# Mutating a minibinder against yeast peptidyl-prolyl isomerase D

An arginine on a strand, with aromatic and aliphatic side chains nearby, marks this site on the cyclophilin-type domain of peptidyl-prolyl cis-trans isomerase D from Saccharomyces cerevisiae. Its partner here is a 68-residue minibinder. All structures and outcomes come from computation, not from experiment.

Target sequence: YFDINHGDKQIGRIVMGLYGLTTPQTVENFYQLTISRDPKMGYLNSIFHRVIPNFMIQGGDFTHRSGIGGKSIFGNTFKDENFDVKHDKPGRLSMANRGKNTNGSQFFITTVPCPWLDGKHVVFGEVLDGMDVVHYIENVKTDSRNMPVKEVIIVESGE

Starting binder: QETLIDRVLKNPEAIKKLVSLANDHEKEQFAEFMKVRKQYRKNPTAELKARFKYYKGNMELVAEEKLQ

This is the structural model for those sequences.
Amino acid sequence: YFDINHGDKQIGRIVMGLYGLTTPQTVENFYQLTISRDPKMGYLNSIFHRVIPNFMIQGGDFTHRSGIGGKSIFGNTFKDENFDVKHDKPGRLSMANRGKNTNGSQFFITTVPCPWLDGKHVVFGEVLDGMDVVHYIENVKTDSRNMPVKEVIIVESGE
Amino acid sequence: QETLIDRVLKNPEAIKKLVSLANDHEKEQFAEFMKVRKQYRKNPTAELKARFKYYKGNMELVAEEKLQ
Repeated sequence: YFDINHGDKQIGRIVMGLYGLTTPQTVENFYQLTISRDPKMGYLNSIFHRVIPNFMIQGGDFTHRSGIGGKSIFGNTFKDENFDVKHDKPGRLSMANRGKNTNGSQFFITTVPCPWLDGKHVVFGEVLDGMDVVHYIENVKTDSRNMPVKEVIIVESGE
Repeated sequence: QETLIDRVLKNPEAIKKLVSLANDHEKEQFAEFMKVRKQYRKNPTAELKARFKYYKGNMELVAEEKLQ
């Protein structure tokens, strides 16, 4: 789960289910970064740095907080595990990347179906509860680079 | 407000430089960005707006890495 603040306001919890049988390696990376208390290797106190209404919310850059960073528990990057699950509904949890086999730690949560991303981004889970929080984040005020003007921050993360 | 990629798009020599420094994935992203930008300008739907913002953000990062 992630507990989210928008600025100083507590906006709620996002509960995610991970497809441990479908994408065990990708799930292990996300799980360890979620439960980690190491400020250099985990999602705690990281932000959603890119938010695009009618598309997705994106975070997980705990090294640079901008979209240029992040790293996996296996090394800087790891391979695309498979593309078996599609971006066919809101609430899919998927890996951001910079091309083939470049998964680090950045992820996004869809708010609409995104079939144009199928085969390009590894889907590894879904939102089980807290889509109202996801939609809150989706609609916050952003700057010209789609970064929230007031930080959307993961103030607690865990199982 | 006007960003780095907006300034690049106004200057044909900057476009050539960006493409010359881009890897294969970044070139594909630029091609898709230009395609979506054209579609969005012709038919400004919510879906095309979101896709335009996505690719524009990707190209902003590419421009910052390659040109700065």

The arginine is target R50, and the binder faces it with helix 4. Each step is compared with the baseline, the best design up to that point.

## Step 1: K53T/Y54L/L61H

What does K53T/Y54L/L61H do to the interaction with the target?

Result: It is predicted to loosen the interaction greatly, so the baseline stays.

In the baseline, binder Y54 rests against target R50, F55, W116 and L117, binder K53 meets target I52, and binder L61 grazes target G67 and I68. The variant cannot be placed reliably. Losing the aromatic ring is a plausible cause, but the three mutations are not separated.

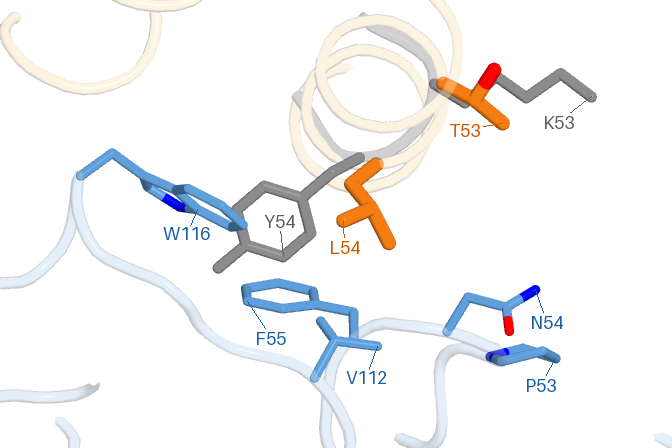
Y54L and K53T near target F55 and W116, with the old binder laid onto the new pose, old side chains gray, new ones orange and target residues blue. These views use one predicted model apiece and draw its polar contacts as dashes; only those that persist from model to model count as bonds in the text.

## Step 2: Y54W

Does Y54W make this a better or a worse binder?

Result: A better binder, by prediction, and the new baseline.

Binder W54 keeps the tyrosine's contacts, including the backbone hydrogen bond to target R50, and also reaches target M56, F108 and H121. The larger indole probably fills this mostly hydrophobic pocket more completely.

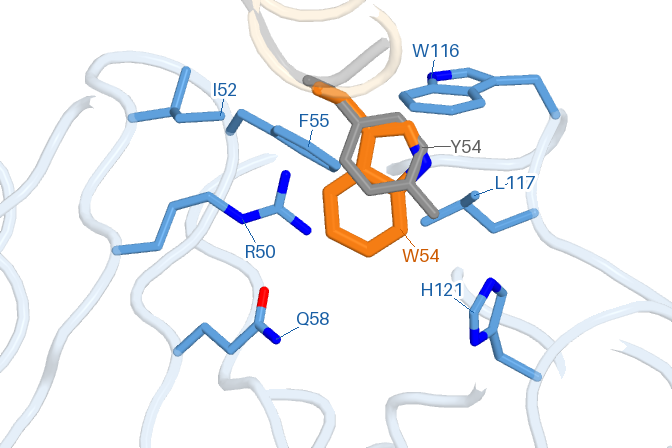
Y54W among target R50, F55, W116, L117 and H121.

## Step 3: Q1T/R51Q/W54H

Were the binder to carry Q1T/R51Q/W54H, how would it fare?

Result: Likely far worse than the baseline, which is retained.

Before the change, binder Q1 lies against target S144, binder R51 against target W116, and binder W54 in the pocket. Afterward, no trustworthy arrangement emerges. The smaller, more polar histidine may fill the pocket poorly, though the other mutations could contribute.

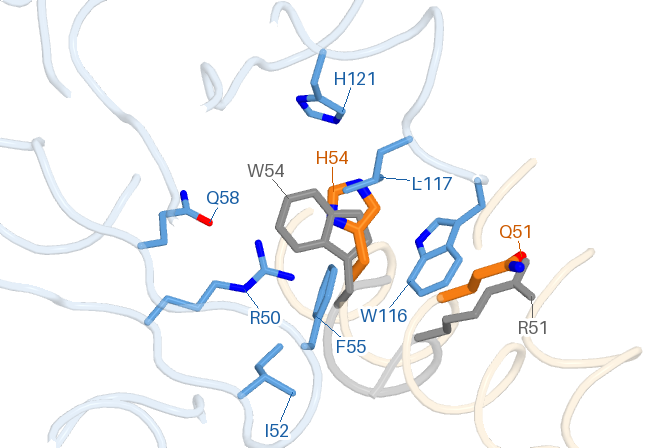
W54H and R51Q with target R50, F55, W116 and H121.

## Step 4: N58W

Does the N58W variant lose affinity for the target?

Result: Yes, a large loss is predicted, and the mutation is dropped.

Binder N58, on helix 4, hydrogen-bonds to target R50. With tryptophan there, the model finds no convincing fit. The bulky ring probably both removes that bond and crowds the space beside the arginine.

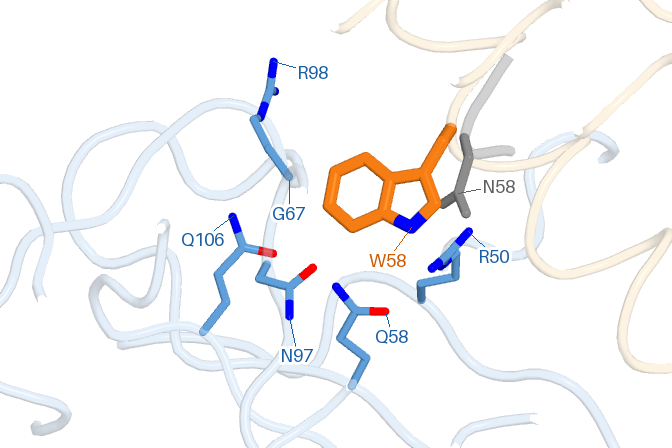
N58W near target R50, Q58, G67 and R98.

## Step 5: K53N/G57D

Would you expect K53N/G57D to help the binder engage the target?

Result: No, it is expected to hinder engagement. The baseline stands.

Binder N53 still meets target I52. Where binder G57 only brushes target R50, the aspartate forms a salt bridge with it and a hydrogen bond to target N146. These added contacts do not explain the decline, although burying a charge may cost more than it returns.

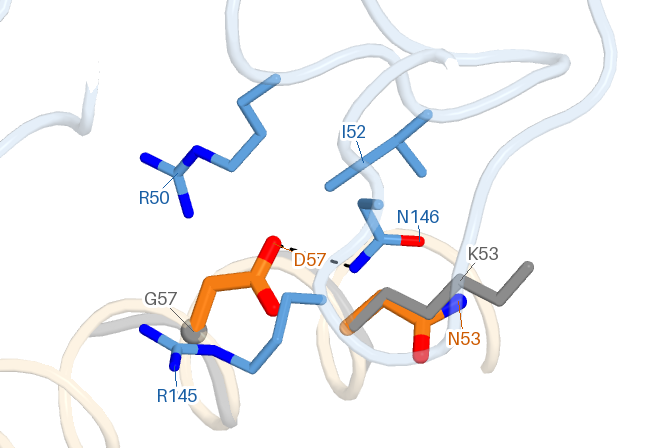
G57D and K53N with target R50, I52, R145 and N146.

## Step 6: F33L/A46K/E47K

Should you expect F33L/A46K/E47K to boost binding?

Result: No, expect about the same binding. The variant is set aside.

Binder position 33, on helix 3, has no lasting target contact either way. On helix 4, position 46 still skims target N54, while position 47 loses a faint touch on target W116. Binder T3 and L61 gain packing, and binder H25 loses its hydrogen bond to target R98, changes that may cancel.

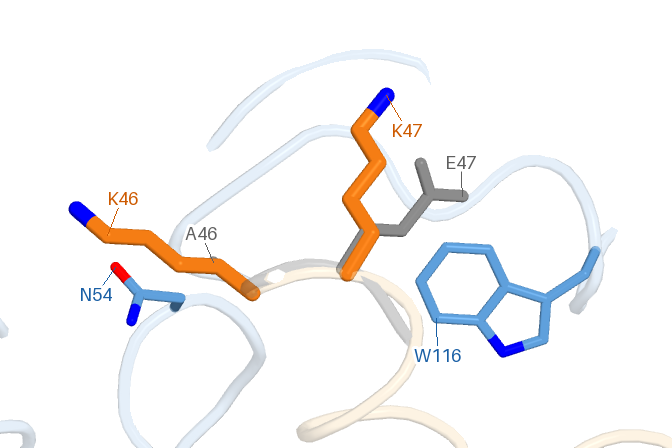
A46K and E47K beside target N54 and W116.

## Step 7: H25D/A50T/G57T

What does H25D/A50T/G57T do to the interaction?

Result: The modelled interaction loosens sharply, leaving the baseline in place.

Binder H25, on helix 3, hydrogen-bonds to the backbone of target R98 and G99. Binder A50 sits against target F55, and binder G57 lies near target R50. The variant has no dependable placement, so a disturbed loop contact cannot be distinguished from crowding by the threonines.

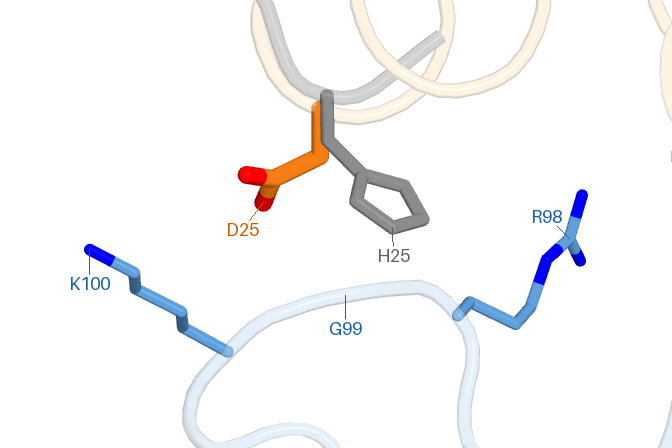
H25D beside target R98, G99 and K100.

## Step 8: A46K/K53L

Is the binder better or worse with A46K/K53L?

Result: Better, as computed. Both mutations enter the baseline.

Binder L53 keeps the contact with target I52 and adds a backbone hydrogen bond to target R50, while binder L61 settles against target G67. Binder K46, like the alanine, hardly reaches target N54. Leucine plausibly suits the nonpolar isoleucine better than lysine does, but neither mutation is tested alone.

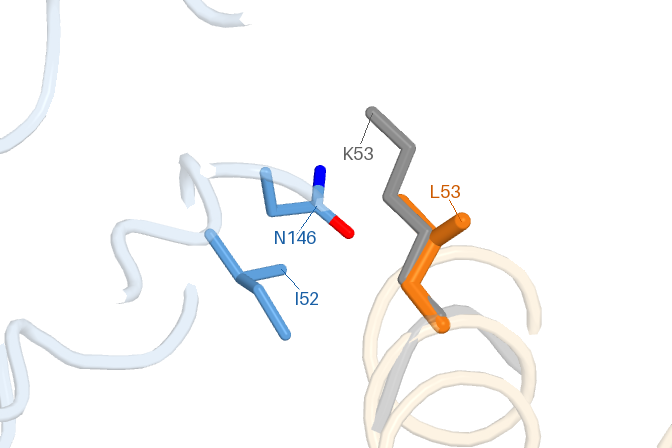
K53L with target I52 and N146.

## Step 9: E13S/A14M/F33L

How would a binder carrying E13S/A14M/F33L fare?

Result: Likely better than the baseline, which it replaces.

Binder positions 13 and 14, on helix 2, and 33, on helix 3, make no persistent target contact before or after. Elsewhere, binder Q1 gains a backbone hydrogen bond to target S144, and binder K46 now leans on target N54. The effect may be indirect, perhaps through how the helices pack together.

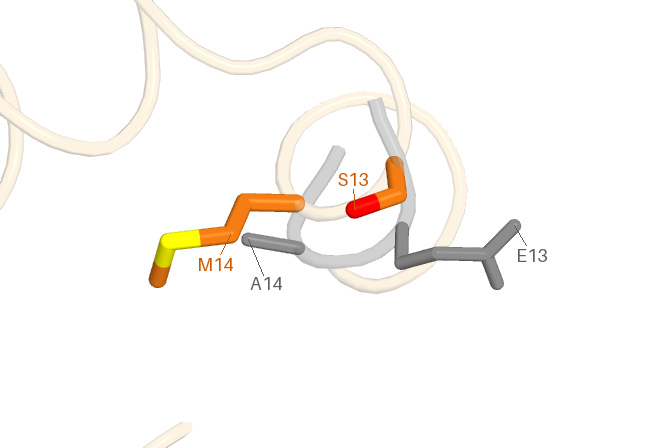
E13S and A14M, with no target residue close enough to draw.

## Step 10: H25Y/G57Q/E65Q

Does H25Y/G57Q/E65Q cost the binder affinity?

Result: Yes, predicted affinity falls steeply. The baseline is kept.

Binder Y25 still lies along target R98 and G99 but lacks the histidine's hydrogen bond to the latter. Binder Q57 presses on target R50, and binder Q65 gives up a marginal contact with target R98. Binder W54 also loses its backbone bond to target R50, which suggests that bulk at position 57 disturbs the arginine.

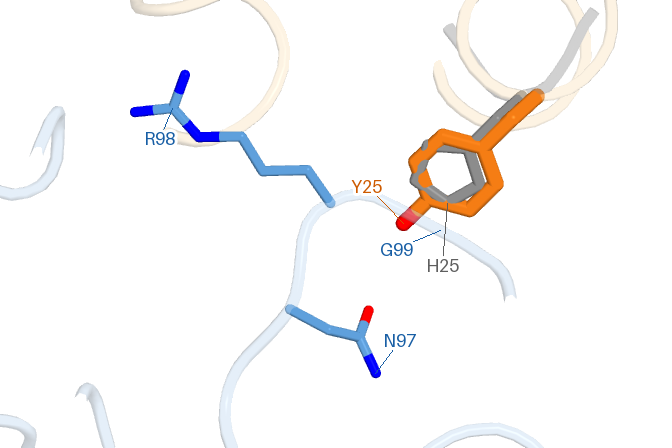
H25Y beside target N97, R98 and G99.

## Step 11: N11D/H25D/Q29H

Would N11D/H25D/Q29H help engagement?

Result: No, it is predicted to hinder it, and nothing carries forward.

Binder D25 trades the hydrogen bond to target G99 for one to the backbone of target K100 and stops packing against target R98. Nearby, binder H29 only grazes that loop, and binder loop position 11 remains out of contact. The lost histidine contacts may matter, though their share is unknown.

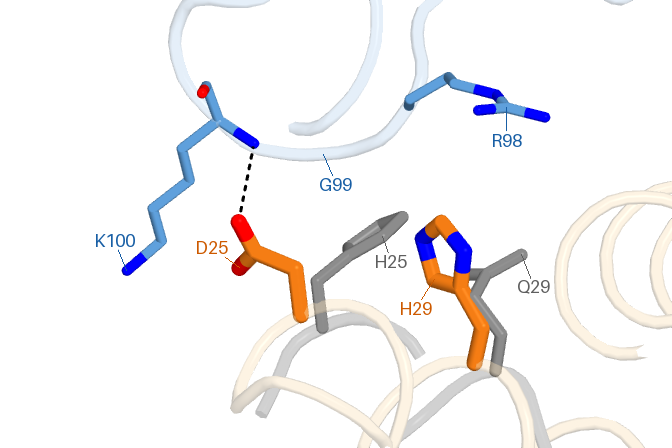
H25D and Q29H with target R98, G99 and K100.

## Step 12: R51M

Is R51M likely to boost binding?

Result: No, expect little change. The baseline keeps its arginine.

Both side chains lie against target W116, so this contact seems to need a long side chain more than a charge. Contacts from binder Q1 to target S144 and binder K46 to target N54 lapse without evident cost.

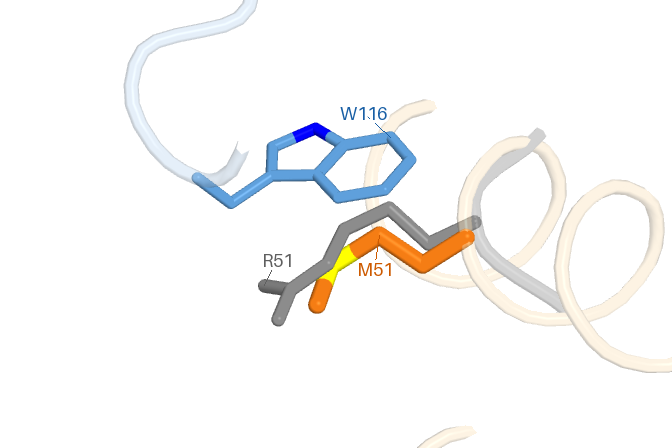
R51M beside target W116.

## Step 13: W54F/E60Q

What happens to the interaction with W54F/E60Q?

Result: It loosens in the prediction, so the baseline holds.

Binder F54 keeps the backbone hydrogen bond and still touches target F55 and L117, but loses packing with target R50, M56, F108 and H121. Binder Q60, on helix 4, lacks the glutamate's salt bridge to target R145. Either the emptier pocket or the missing charge could be responsible.

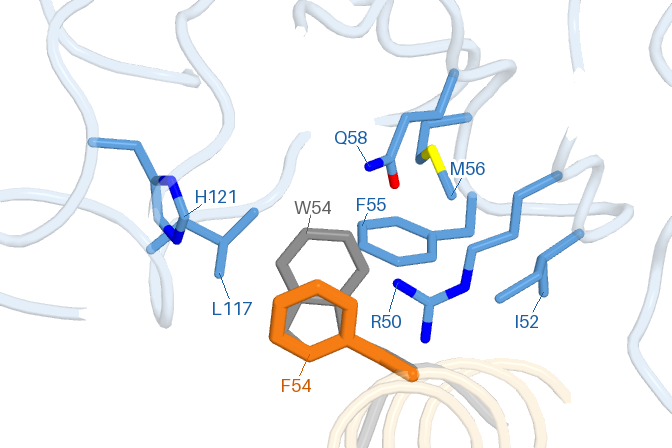
W54F among target R50, F55, M56, L117 and H121.

## Step 14: R51M/W54Y

Does R51M/W54Y give a better or a worse binder?

Result: A worse one, as modelled, and it is not adopted.

Binder M51 still meets target W116. Binder Y54 gains a hydrogen bond to target H121 but no longer reaches target M56 or F108, and binder N58 loses its bond to target R50. Since R51M alone changes little, the decline points to the tyrosine, in agreement with step 2.

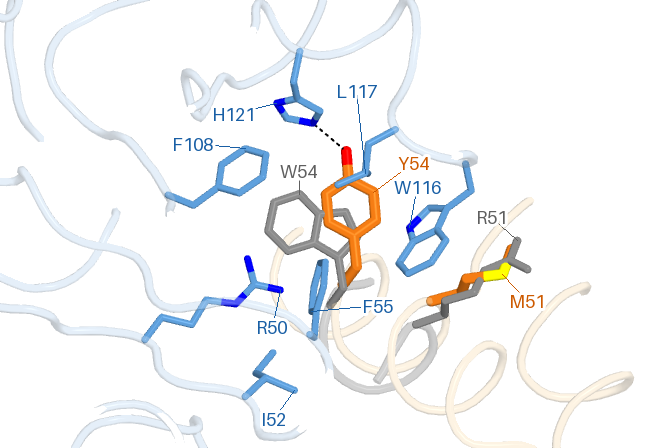
W54Y and R51M with target R50, F108, W116 and H121.

## Step 15: K46Y/W54E/E64W

Were the binder to carry K46Y/W54E/E64W, how would it compare?

Result: Likely far worse, so the baseline is unchanged.

The mutations replace binder K46 at target N54, binder W54 in the pocket, and binder E64 in its salt bridge with target R145. No credible complex results. A carboxylate in a hydrophobic pocket is probably costly, and the lost charge pair may add to that.

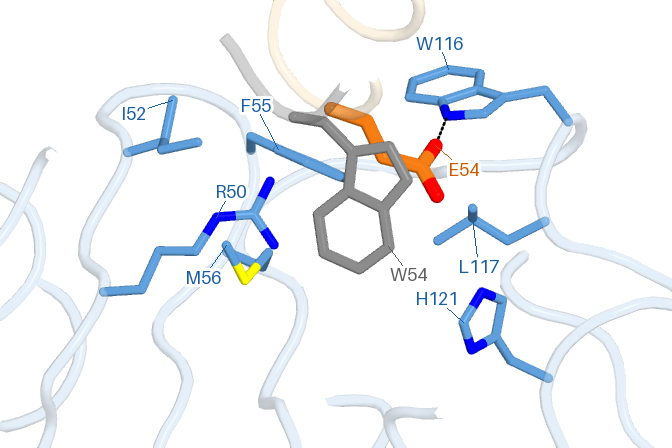
W54E among target R50, F55, M56, W116 and L117.

## Step 16: K46T

Does the K46T variant lose affinity?

Result: No, predicted affinity is about preserved. The baseline keeps its lysine.

Threonine rests against target N54 as lysine does, and binder E47 gains packing with target W116. Neither length nor charge appears essential at binder position 46.

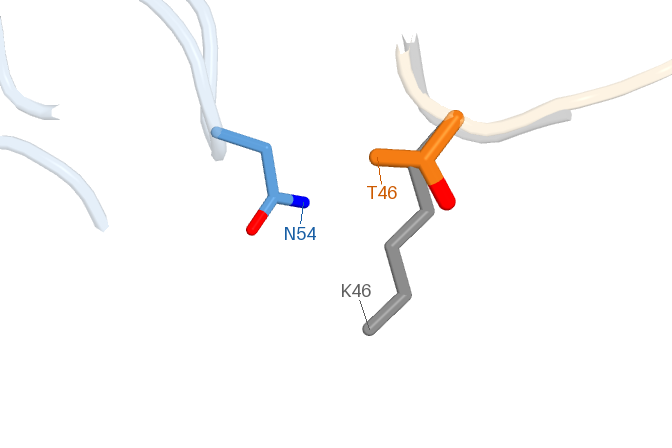
K46T beside target N54.

## The design with E13S/A14M/F33L/A46K/K53L/Y54W

The best design overall combines steps 2, 8 and 9. It is predicted to be far better than the start, with moderate confidence in its modelled interface.

Final binder: QETLIDRVLKNPSMIKKLVSLANDHEKEQFAELMKVRKQYRKNPTKELKARFLWYKGNMELVAEEKLQ

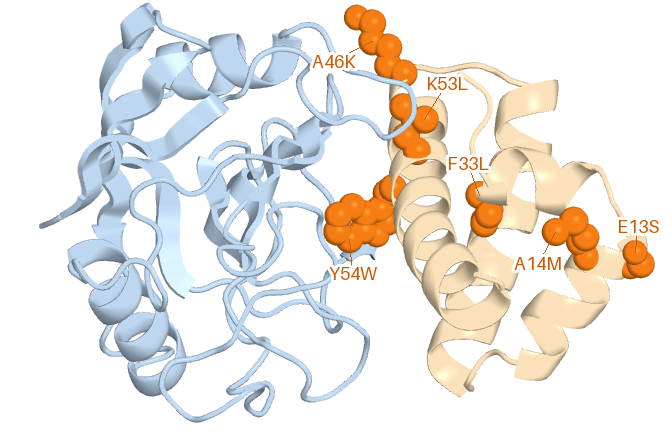
The whole final complex, with the target pale blue, the binder pale orange and side chains that differ from the start as orange spheres.

## What this target wants from a binder

The predictions favor tryptophan at binder position 54, filling the pocket formed by target F55, M56, F108, L117 and H121. Beside it, target R50 takes hydrogen bonds from binder N58 and from the backbone of binder L53 and W54. Leucine at 53 appears to suit target I52.

Around this core, the favored design keeps binder H25 against the target loop at R98 and G99, binder A50 against target F55, and binder E60 and E64 paired with target R145, although these are tested only in combinations. Binder position 51 tolerates arginine or methionine, and position 46 lysine or threonine.

The predictions disfavor smaller or charged residues at binder position 54 and tryptophan at 58. Every variant replacing binder G57 or H25 also ranks lower, always alongside other mutations, so glycine and histidine remain the safer choices there, even when a substitute offers a new hydrogen bond or salt bridge.